# Antibody Fv variants against nitrogen regulatory protein P-II

Target, nitrogen regulatory protein P-II from Alteromonas: MDKSQLLTLFIDKEMEADVVDCLIQFDGVSGFTVSTCFGFSRESVHLNKAEQVAGGRHMLKVEVIHSSEHAQGMLQSLKALNGRNAIRYTITPVFDEGHIVQKTL

Starting Fv, numbered sequentially along each chain: VH: QVQLVQSGAEVKKPGASVKVSCKAFGYTFTKRLIHWVRQAPGQGLEWVGWISPLYGRAKYAQKFQGRVTMTRDTSISTAYMELSRLRSDDTAVYYCARFPQGTGLAESGVWGQGTMVTVSS VL: DIQMTQSPSSVSASVGDRVTIACRASQDVDNFLNWYQQRPGKAPQLLIYAASTLQSGVPSRFSGSGSGTDFTLTINSLQPEDFATYYCQQGLHMTATFGGGTKLEIK

The two are predicted to dock like this:
């Protein structure tokens, strides 16, 4: 039985459209969440001019709840994308997930 | 069954434009890139570019930048490629296609039947 | 840009022969490499994707191998319907570049 998992990606802002186009293609992913964040790394990364001034990277965090059967396919498809930096990702188990449907009246 | 069906052959004069259509069947049109590839008579395959039907984003091969425009109409599941300022060496069969992207999108790999575009004076 | 070099440009062979076709990428494309068959007057048809995975309905006499920069298409026991032009195609960075093609002709 496939289990729900959370794929979390940290991507440079310029990758947003390509990542979205890639992920929406998978059945079982009806949507995902994108949020802004600012990241720091101990290792050398390719910084643009603004990032060099700030000492870190303005990035996007992309969170995708998915069935475990799709995980490797999503990672493989993301591997084909072009970017300044590698995509940092994590996969974590999801204990429970769903939609809370409000009662209308 | 996944299928791409293209518009009919075109004969054009140098300097004109041509717009080729590609209608998609059997899948959710907005979920896959549509690539355009051409093949001049007796020649190999040459990539022209792609369109993302969801957002209408396009990417063009350098050779065609400034002369090609790719669009789509999601209400009729149709992609379009327009090539302007035609020259005789634009004479080719133009294909629309979906390409595989690693093993994650294994069911891709469908081509339209091709549209012959002849540019002659 | 990624350049794809295909060799040989043409091959003459007999039914029953084993034929190999090489494709080299100018930079590492991992396994993002596809093979197509094109018969005269027809659209290309996918044979192999992800370097070595056979597309559904393709005869098992076709096989692909390689990764990175060097790839090979092999046709074991050539059949009359296999006389066609073969193209490799890379799909890295959401672009597509085709090899120059290999025309397989009956000897």
């Amino acid at each position: 039985m496939d289990k729900s998992q959370l794929l979390t990606l940290f991507i440079d802002k310029e990758m947003e459209a390509d990542v979205v186009d890639c992920l929406i293609q998978f059945d079982g992913v009806s949507g995902f969440t994108v949020s802004t964040c600012f990241g720091f790394s101990r290792e050398s990364v390719h910084l643009n001019k603004a990032e060099q001034v700030a000492g870190g990277r303005h990035m996007l965090k992309v969170e995708v709840i998915h069935s475990s059967e799709h995980a490797q396919g999503m990672l493989q498809s993301l591997k084909a994308l072009n970017g300044r930096n590698a995509i940092r990702y994590t996969i974590t188990p999801v204990f429970d997930e769903g939609h809370i449907v409000q009662k209308t009246l | 069954q996944v299928q791409l069906v293209q518009s009919g052959a075109e004969v054009k004069k140098p300097g004109a434009s041509v717009k080729v259509s590609c209608k998609a069947f059997g899948y959710t049109f907005t979920k896959r890139l549509i690539h355009w590839v051409r093949q001049a008579p007796g020649q190999g395959l040459e990539w022209v570019g792609w369109i993302s039907p969801l957002y209408g984003r396009a990417k063009y091969a350098q050779k065609f930048q400034g002369r090609v425009t790719m669009t789509r109409d999601t209400s009729i599941s149709t992609a379009y490629m327009e090539l302007s300022r035609l020259r005789s060496d634009d004479t080719a069969v133009y294909y629309c296609a979906r390409f595989p992207q690693g093993t994650g999108l294994a069911e891709s790999g469908v081509w339209g039947q091709g549209t012959m575009v002849t540019v002659s004076s | 840009d990624i350049q794809m070099t295909q060799s040989p440009s043409s091959v003459s062979a007999s039914v029953g022969d084993r034929v190999t076709i090489a494709c080299r990428a100018s930079q590492d494309v991992d396994n993002f490499l596809n093979w197509y068959q094109q018969r005269p007057g027809k659209a290309p048809q996918l044979l192999i994707y992800a370097a070595s995975t056979l597309q559904s309905g393709v005869p098992s006499r076709f096989s692909g191998s390689g990764s990175g920069t060097d790839f090979t298409l092999t046709i074991n026991s050539l059949q009359p319907e296999d006389f066609a032009t073969y193209y490799c195609q890379q799909g890295l960075h959401m672009t597509a570049t085709f090899g120059g093609g290999t025309k397989l002709e009956i000897k």

All structures and binding changes here were predicted by computation, and none was measured.

## The target's aspartates and the light-chain loops

Design 1 carried heavy-chain K31A/S52R, and its predicted affinity was far lower than that of the starting Fv. Lys31 had formed a salt bridge with target Asp27, and Ser52 a hydrogen bond with target Asp21. Alanine cannot keep an ion pair, and arginine may be too large for the serine's place, but the variant had no reliable pose and neither mutation could be singled out.

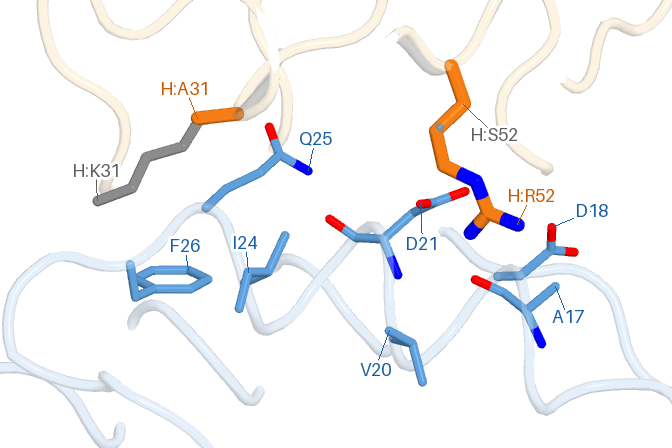
Heavy-chain K31A/S52R laid onto the earlier pose near target Asp21, Ile24 and Gln25, with old side chains gray, new ones orange and target residues blue. The close-ups each come from a single predicted structure, whose polar contacts are dashed; the text follows the consensus of the predictions, so the two can differ.

With light-chain N31H, design 2 left predicted binding about unchanged. Asn31 had hydrogen-bonded to target Gln76, which the histidine only grazed. Elsewhere, heavy-chain Trp50 and light-chain Met94 settled against target Asp21, so the lost bond was either minor or compensated. The starting Fv remained the running best.

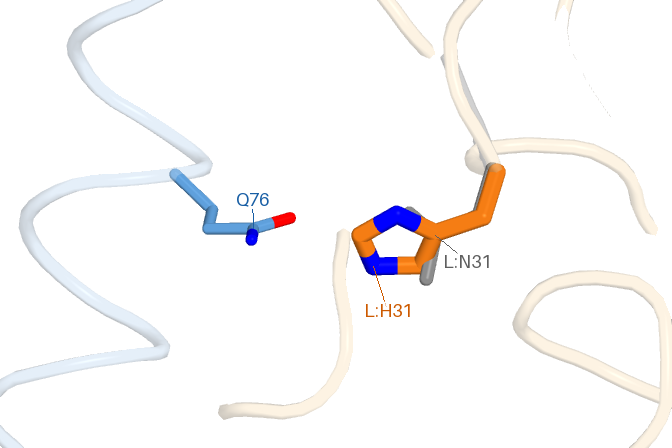
Light-chain N31H beside target Gln76, with the old binder laid onto the new pose.

Design 3 paired heavy-chain R57H with light-chain L92Q and was computed to be strongly unfavorable. Arg57 had rested against target Ala17 and formed salt bridges with Asp18 and Asp21, while Leu92 had covered target Ala80. The variant could not be placed with confidence. A short, mostly neutral histidine would probably serve the aspartates poorly, and glutamine is a polar replacement for a nonpolar contact.

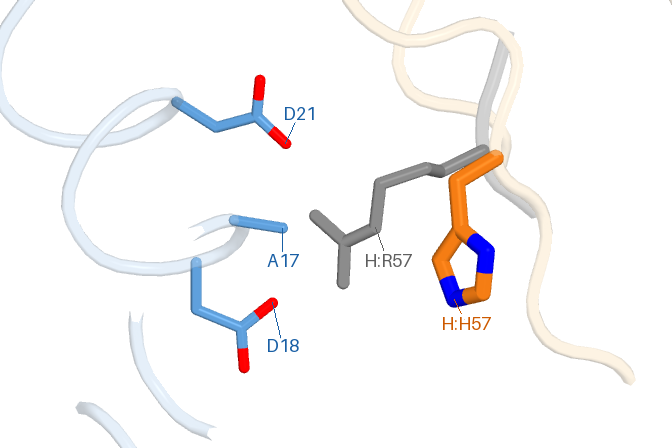
Heavy-chain R57H laid onto the earlier pose, with target Ala17, Asp18 and Asp21.

Heavy-chain K31S and light-chain H93T, combined in design 4, reduced predicted binding. Serine removed the charge that had paired with target Asp27. His93 had leaned on target Asn82 and shared a backbone-to-backbone hydrogen bond with target Ala80. Without a dependable pose, the fate of those contacts was unknown.

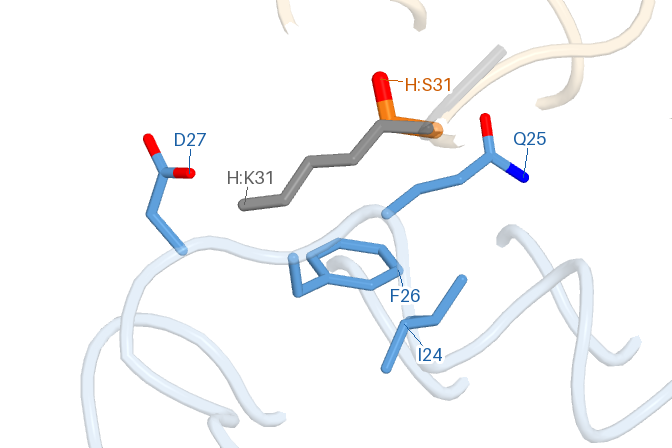
Heavy-chain K31S laid onto the earlier pose, with target Ile24 through Asp27.

Design 5 carried light-chain H93G alone, and predicted affinity stayed level. Glycine gave up the contact with target Asn82 but kept the main-chain hydrogen bond to target Ala80, which needs no side chain. The histidine ring thus looked dispensable, hinting that heavy-chain Lys31 mattered more in design 4, although threonine could have had its own cost. The mutation was not kept.

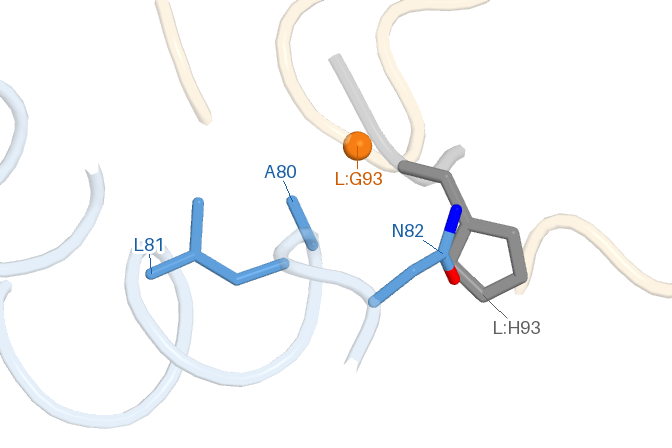
Light-chain H93G with target Ala80, Leu81 and Asn82.

In design 6, heavy-chain R32E/R57Q sharply reduced predicted binding. Arg32 had lain against target Gln25 and hydrogen-bonded to its backbone, and Arg57 had paired with target Asp18 and Asp21. No trustworthy pose emerged. Removing positive charges and adding a negative one plausibly worked against this acidic surface.

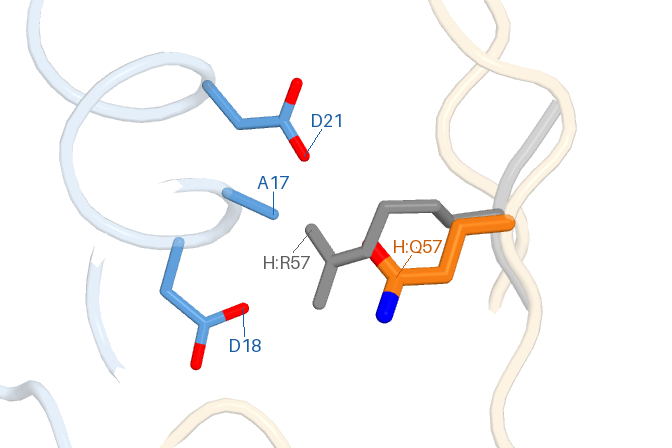
Heavy-chain R57Q laid onto the earlier pose, with target Ala17, Asp18 and Asp21.

## The heavy-chain loops around target Asp21, Phe26 and Ser77

Design 7 introduced heavy-chain Y55S/E107N, and predicted affinity was higher, making it the running best. Tyr55 had covered target Val20 and Asp21, whereas serine scarcely reached Asp21. Heavy-chain Arg57 gained a hydrogen bond to the backbone of target Ala17, and light-chain Asn31 lost its bond to target Gln76. Position 107 had no lasting target contact before or after, so the contacts did not readily explain the gain. Removing a negative charge from a binder facing acidic residues may have helped.

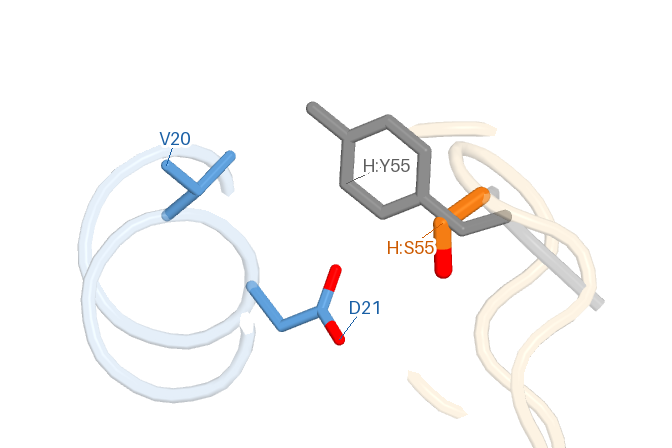
Heavy-chain Y55S with target Val20 and Asp21.

Adding heavy-chain Q101Y to that running best, in design 8, was computed to be unfavorable. Gln101 had nestled against target Ser77 and Ala80, with hydrogen bonds to Ser77 that involved the backbone of each residue. Tyrosine lay against target Gln25 and Phe26 instead, and light-chain Phe32 lost contact with target Lys79. The new aromatic packing apparently did not repay the loss of the polar anchor.

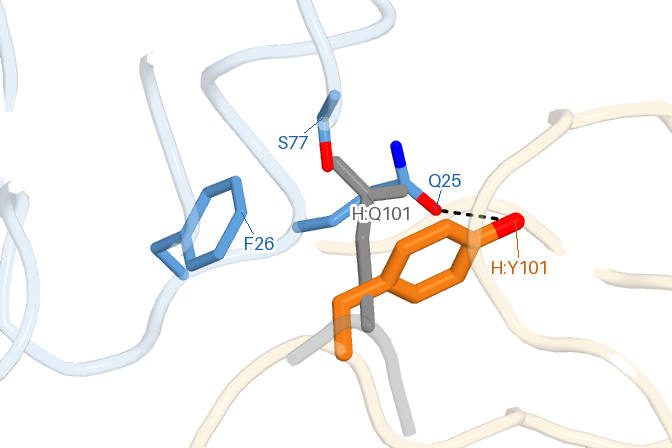
Heavy-chain Q101Y with target Gln25, Phe26 and Ser77, the old binder laid onto the new pose.

Design 9, heavy-chain K31Y, had lower predicted affinity. In the running best, Lys31 hydrogen-bonded to the backbone of target Val29, but tyrosine only brushed target Ile24 and Gln25. The binder shifted, and heavy-chain Gln101 lost its hold on target Ser77. A flexible, positively charged donor seemed to suit this target loop better than a ring.

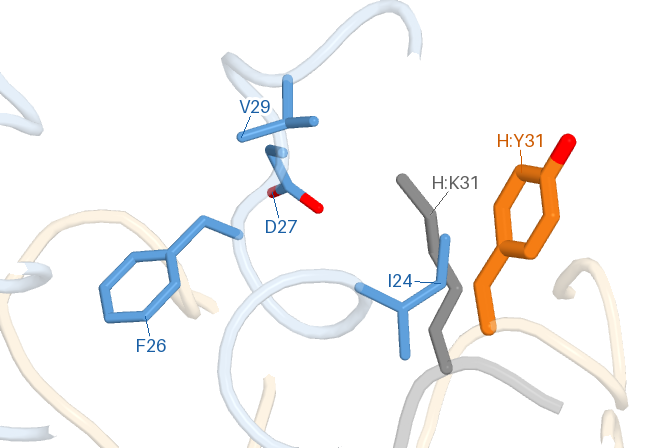
Heavy-chain K31Y with target Ile24, Phe26, Asp27 and Val29.

Heavy-chain L105P reduced predicted binding in design 10. Leucine had fitted against target Gln25 and Phe26, while proline made only glancing contact with target Asp27. The pose moved, taking heavy-chain Gln101 from target Ser77 to Gln25. Proline has less nonpolar reach and restricts the backbone, and either property could have unsettled CDR-H3.

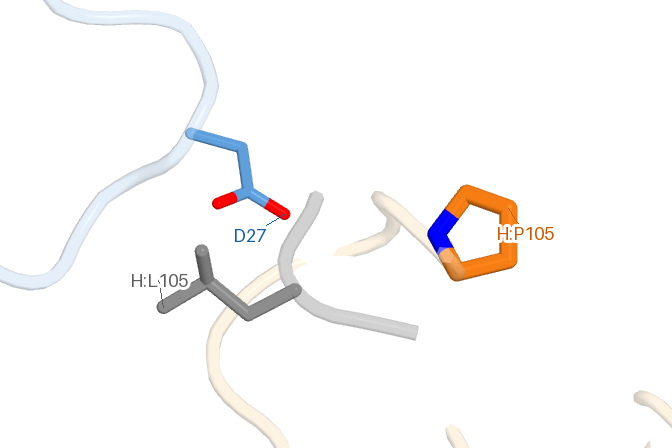
Heavy-chain L105P with target Asp27, the old binder laid onto the new pose.

Design 11 carried heavy-chain L105H, which was also computed to be unfavorable. Histidine met target Asp27 and hydrogen-bonded to its backbone, but the leucine's packing on target Gln25 and Phe26 was gone. Again the binder moved and heavy-chain Gln101 left target Ser77. Both replacements suggested that leucine's hydrophobic fit helped seat the whole loop.

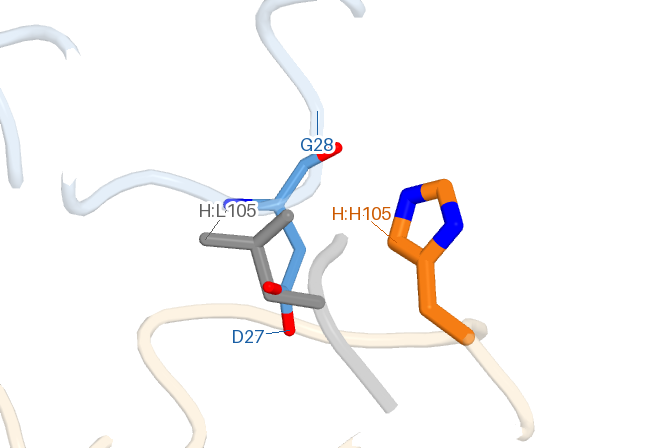
Heavy-chain L105H with target Asp27 and Gly28, the old binder laid onto the new pose.

For design 12, heavy-chain S55M/G104N, predicted affinity was lower, and design 7 remained the running best. Methionine reached target Val20, which serine had not. Gly104 had sat lightly by target Phe26 and Gly73, whereas asparagine skimmed target Glu69 and His70. Heavy-chain Gln101 traded its bond to the target Ser77 backbone for one to Gln25, and heavy-chain Leu105 came off that same glutamine. Replacing glycine may have distorted CDR-H3, though the mutations were not separated.

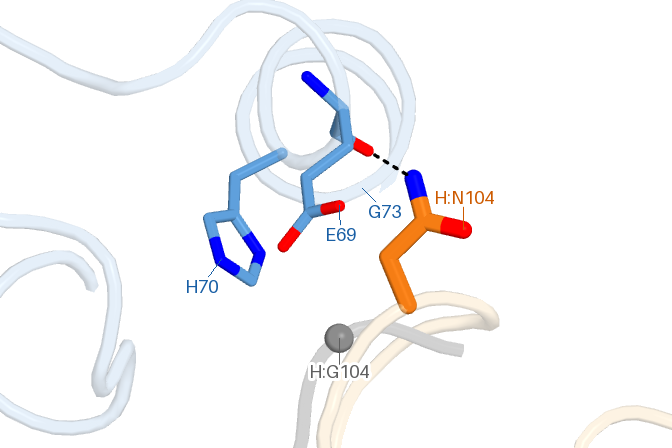
Heavy-chain G104N with target Glu69, His70 and Gly73, the old binder laid onto the new pose.

## CDR-H2 and the target helix at Val20 and Ile24

With heavy-chain T30I/L54F, design 13 improved predicted binding and became the running best. Leu54 had contacted target Ile24, and phenylalanine spanned both Val20 and Ile24, a helical turn apart. Position 30 stayed at the fringe of target Ile24, while heavy-chain Lys31 gained a hydrogen bond to that residue's backbone. Wider hydrophobic coverage was a plausible cause, but neither mutation was tried alone.

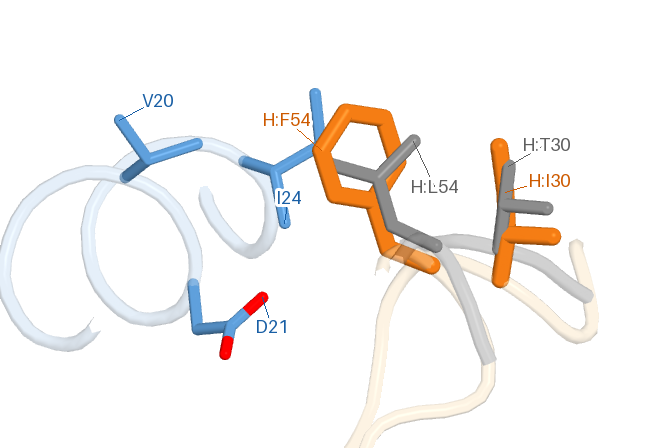
Heavy-chain T30I/L54F with target Val20, Asp21 and Ile24.

Design 14 applied heavy-chain S55Y, a return to the starting residue, and predicted affinity was higher. Ser55 had by then been hydrogen-bonding to target Asp21, and tyrosine replaced that bond with packing across target Ala17, Val20 and Asp21. Heavy-chain Arg32 gained a hydrogen bond to target Gln25, and heavy-chain Leu33 and Arg57 closed against target Asp21 and Asp18, respectively. Covering the helix appeared to be worth more than the serine's bond, which suggested that design 7 had gained despite Y55S. Design 14 became the running best.

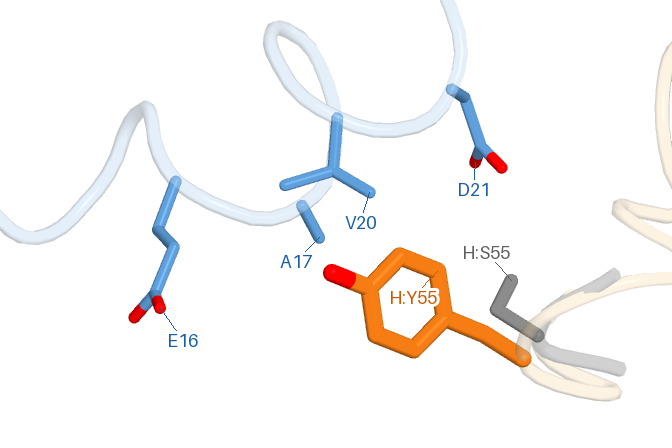
Heavy-chain S55Y with target Glu16, Ala17, Val20 and Asp21.

Heavy-chain Y55K/G104I, design 15, was computed to be unfavorable. Lysine kept none of the tyrosine's packing and found no stable partner, despite the acidic residues nearby. Isoleucine pressed against target Phe26, which glycine had hardly touched, while heavy-chain Gln101 lost its packing on target Ser77. Uncovering the helix, crowding CDR-H3 or both could have been responsible.

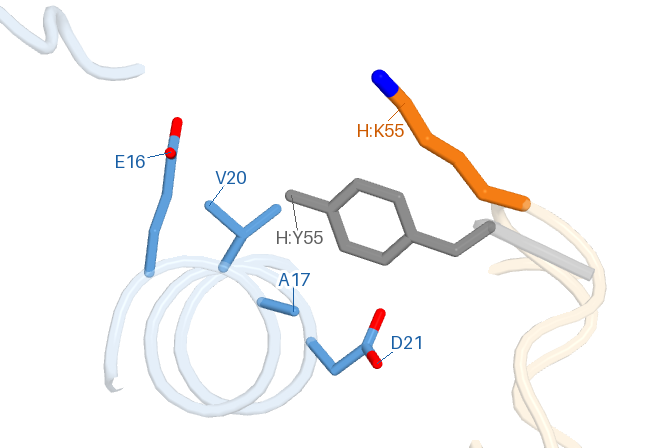
Heavy-chain Y55K with target Glu16, Ala17, Val20 and Asp21.

## Target Gln76, Ala80 and the neighboring helix

Design 16 carried heavy-chain T103Y, and predicted binding was essentially unchanged. Threonine had only grazed target Gln76, whereas tyrosine packed against it, and light-chain Asn31 regained its hydrogen bond to the same residue. The added contacts brought no evident benefit, perhaps because confining a flexible polar side chain has a cost. The mutation was not carried forward.

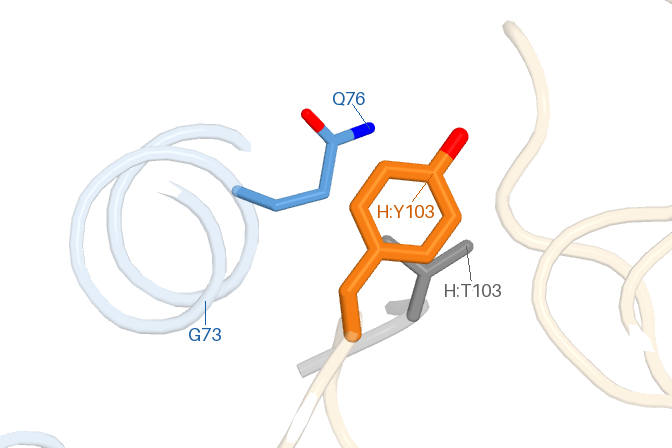
Heavy-chain T103Y with target Gly73 and Gln76.

In design 17, heavy-chain Y55L/T103S gave about the same predicted affinity as the running best and was not retained. Leucine covered target Ala17, Val20 and Asp21 as tyrosine had, suggesting that this packing did not require a ring. Serine, like threonine, hardly met target Gln76. Heavy-chain Lys31 exchanged its salt bridge to target Asp27 and its packing on Ile24 for a hydrogen bond to the Ile24 backbone and contact with Gln25.

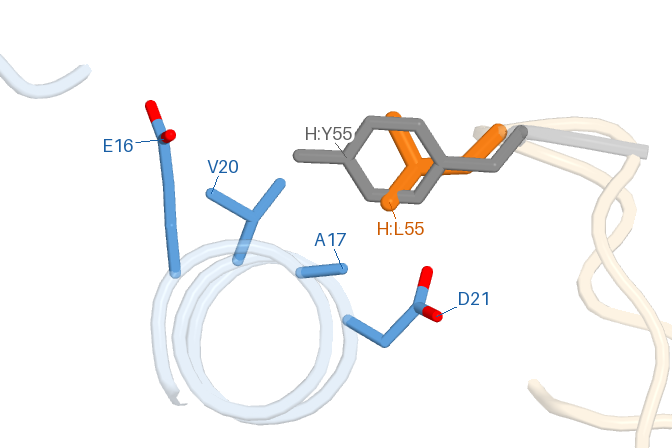
Heavy-chain Y55L with target Glu16, Ala17, Val20 and Asp21.

Light-chain G91Y, design 18, was computed to be roughly neutral, leaving the running best in place. Despite its bulk, tyrosine made only the faint contact with target Ala80 that glycine had made. Light-chain His93 picked up target Leu81, while heavy-chain Gln101 lost its packing on target Ser77 but kept the hydrogen bond. The ring seemed to be accommodated without adding useful contact.

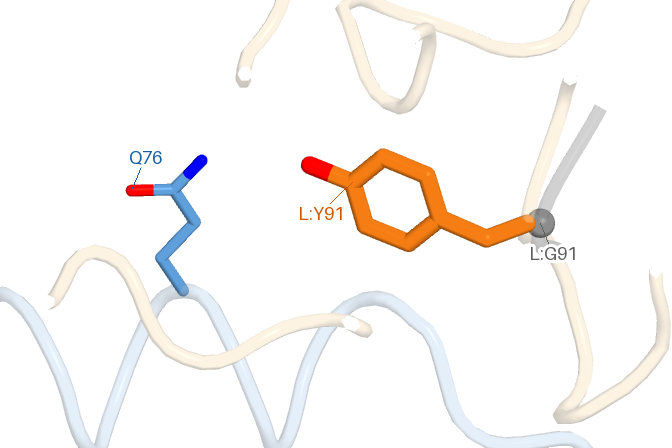
Light-chain G91Y with target Gln76.

## The whole interface

Design 14 was the best overall, with predicted affinity far higher than that of the starting Fv, although confidence in its modelled interface was only moderate. It differed from the start by heavy-chain T30I/L54F/E107N.

Its sequence: VH: QVQLVQSGAEVKKPGASVKVSCKAFGYTFIKRLIHWVRQAPGQGLEWVGWISPFYGRAKYAQKFQGRVTMTRDTSISTAYMELSRLRSDDTAVYYCARFPQGTGLANSGVWGQGTMVTVSS VL: DIQMTQSPSSVSASVGDRVTIACRASQDVDNFLNWYQQRPGKAPQLLIYAASTLQSGVPSRFSGSGSGTDFTLTINSLQPEDFATYYCQQGLHMTATFGGGTKLEIK

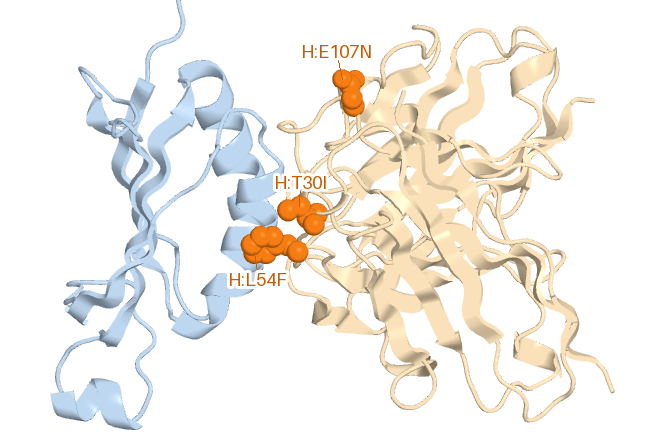
The whole final complex, with the target pale blue, the binder pale orange and the side chains that differ from the start as orange spheres.

The predictions favored positive charge and hydrogen-bond donors facing the target's acidic stretch. Heavy-chain Arg57 paired with target Asp18 and Asp21, heavy-chain Ser52 bonded to Asp21, and heavy-chain Arg32 held target Gln25. Heavy-chain Lys31 reached either target Asp27 or nearby backbone. Of these, only Lys31 was mutated alone, so the case for the others rested on paired mutations and contacts.

They also favored broad nonpolar cover along the target helix: phenylalanine at heavy-chain position 54 over target Val20 and Ile24, and tyrosine or leucine at position 55 over target Ala17, Val20 and Asp21. In CDR-H3, the preferred arrangement had Gln101 bonded to target Ser77 and Leu105 against target Gln25 and Phe26, probably helped by glycine at 104 and a neutral residue at 107. Light-chain Asp30 paired with target Lys79, while light-chain Phe32, Leu92, Met94 and the backbone of residue 93 enclosed target Ala80 and Leu81.

The changes to avoid, by these predictions, were stripping positive charge from CDR-H1 and CDR-H2, leaving the helix uncovered at heavy-chain position 55, and drawing CDR-H3 away from target Ser77. Extra bulk at heavy-chain position 103 or light-chain position 91 was tolerated but brought no predicted gain.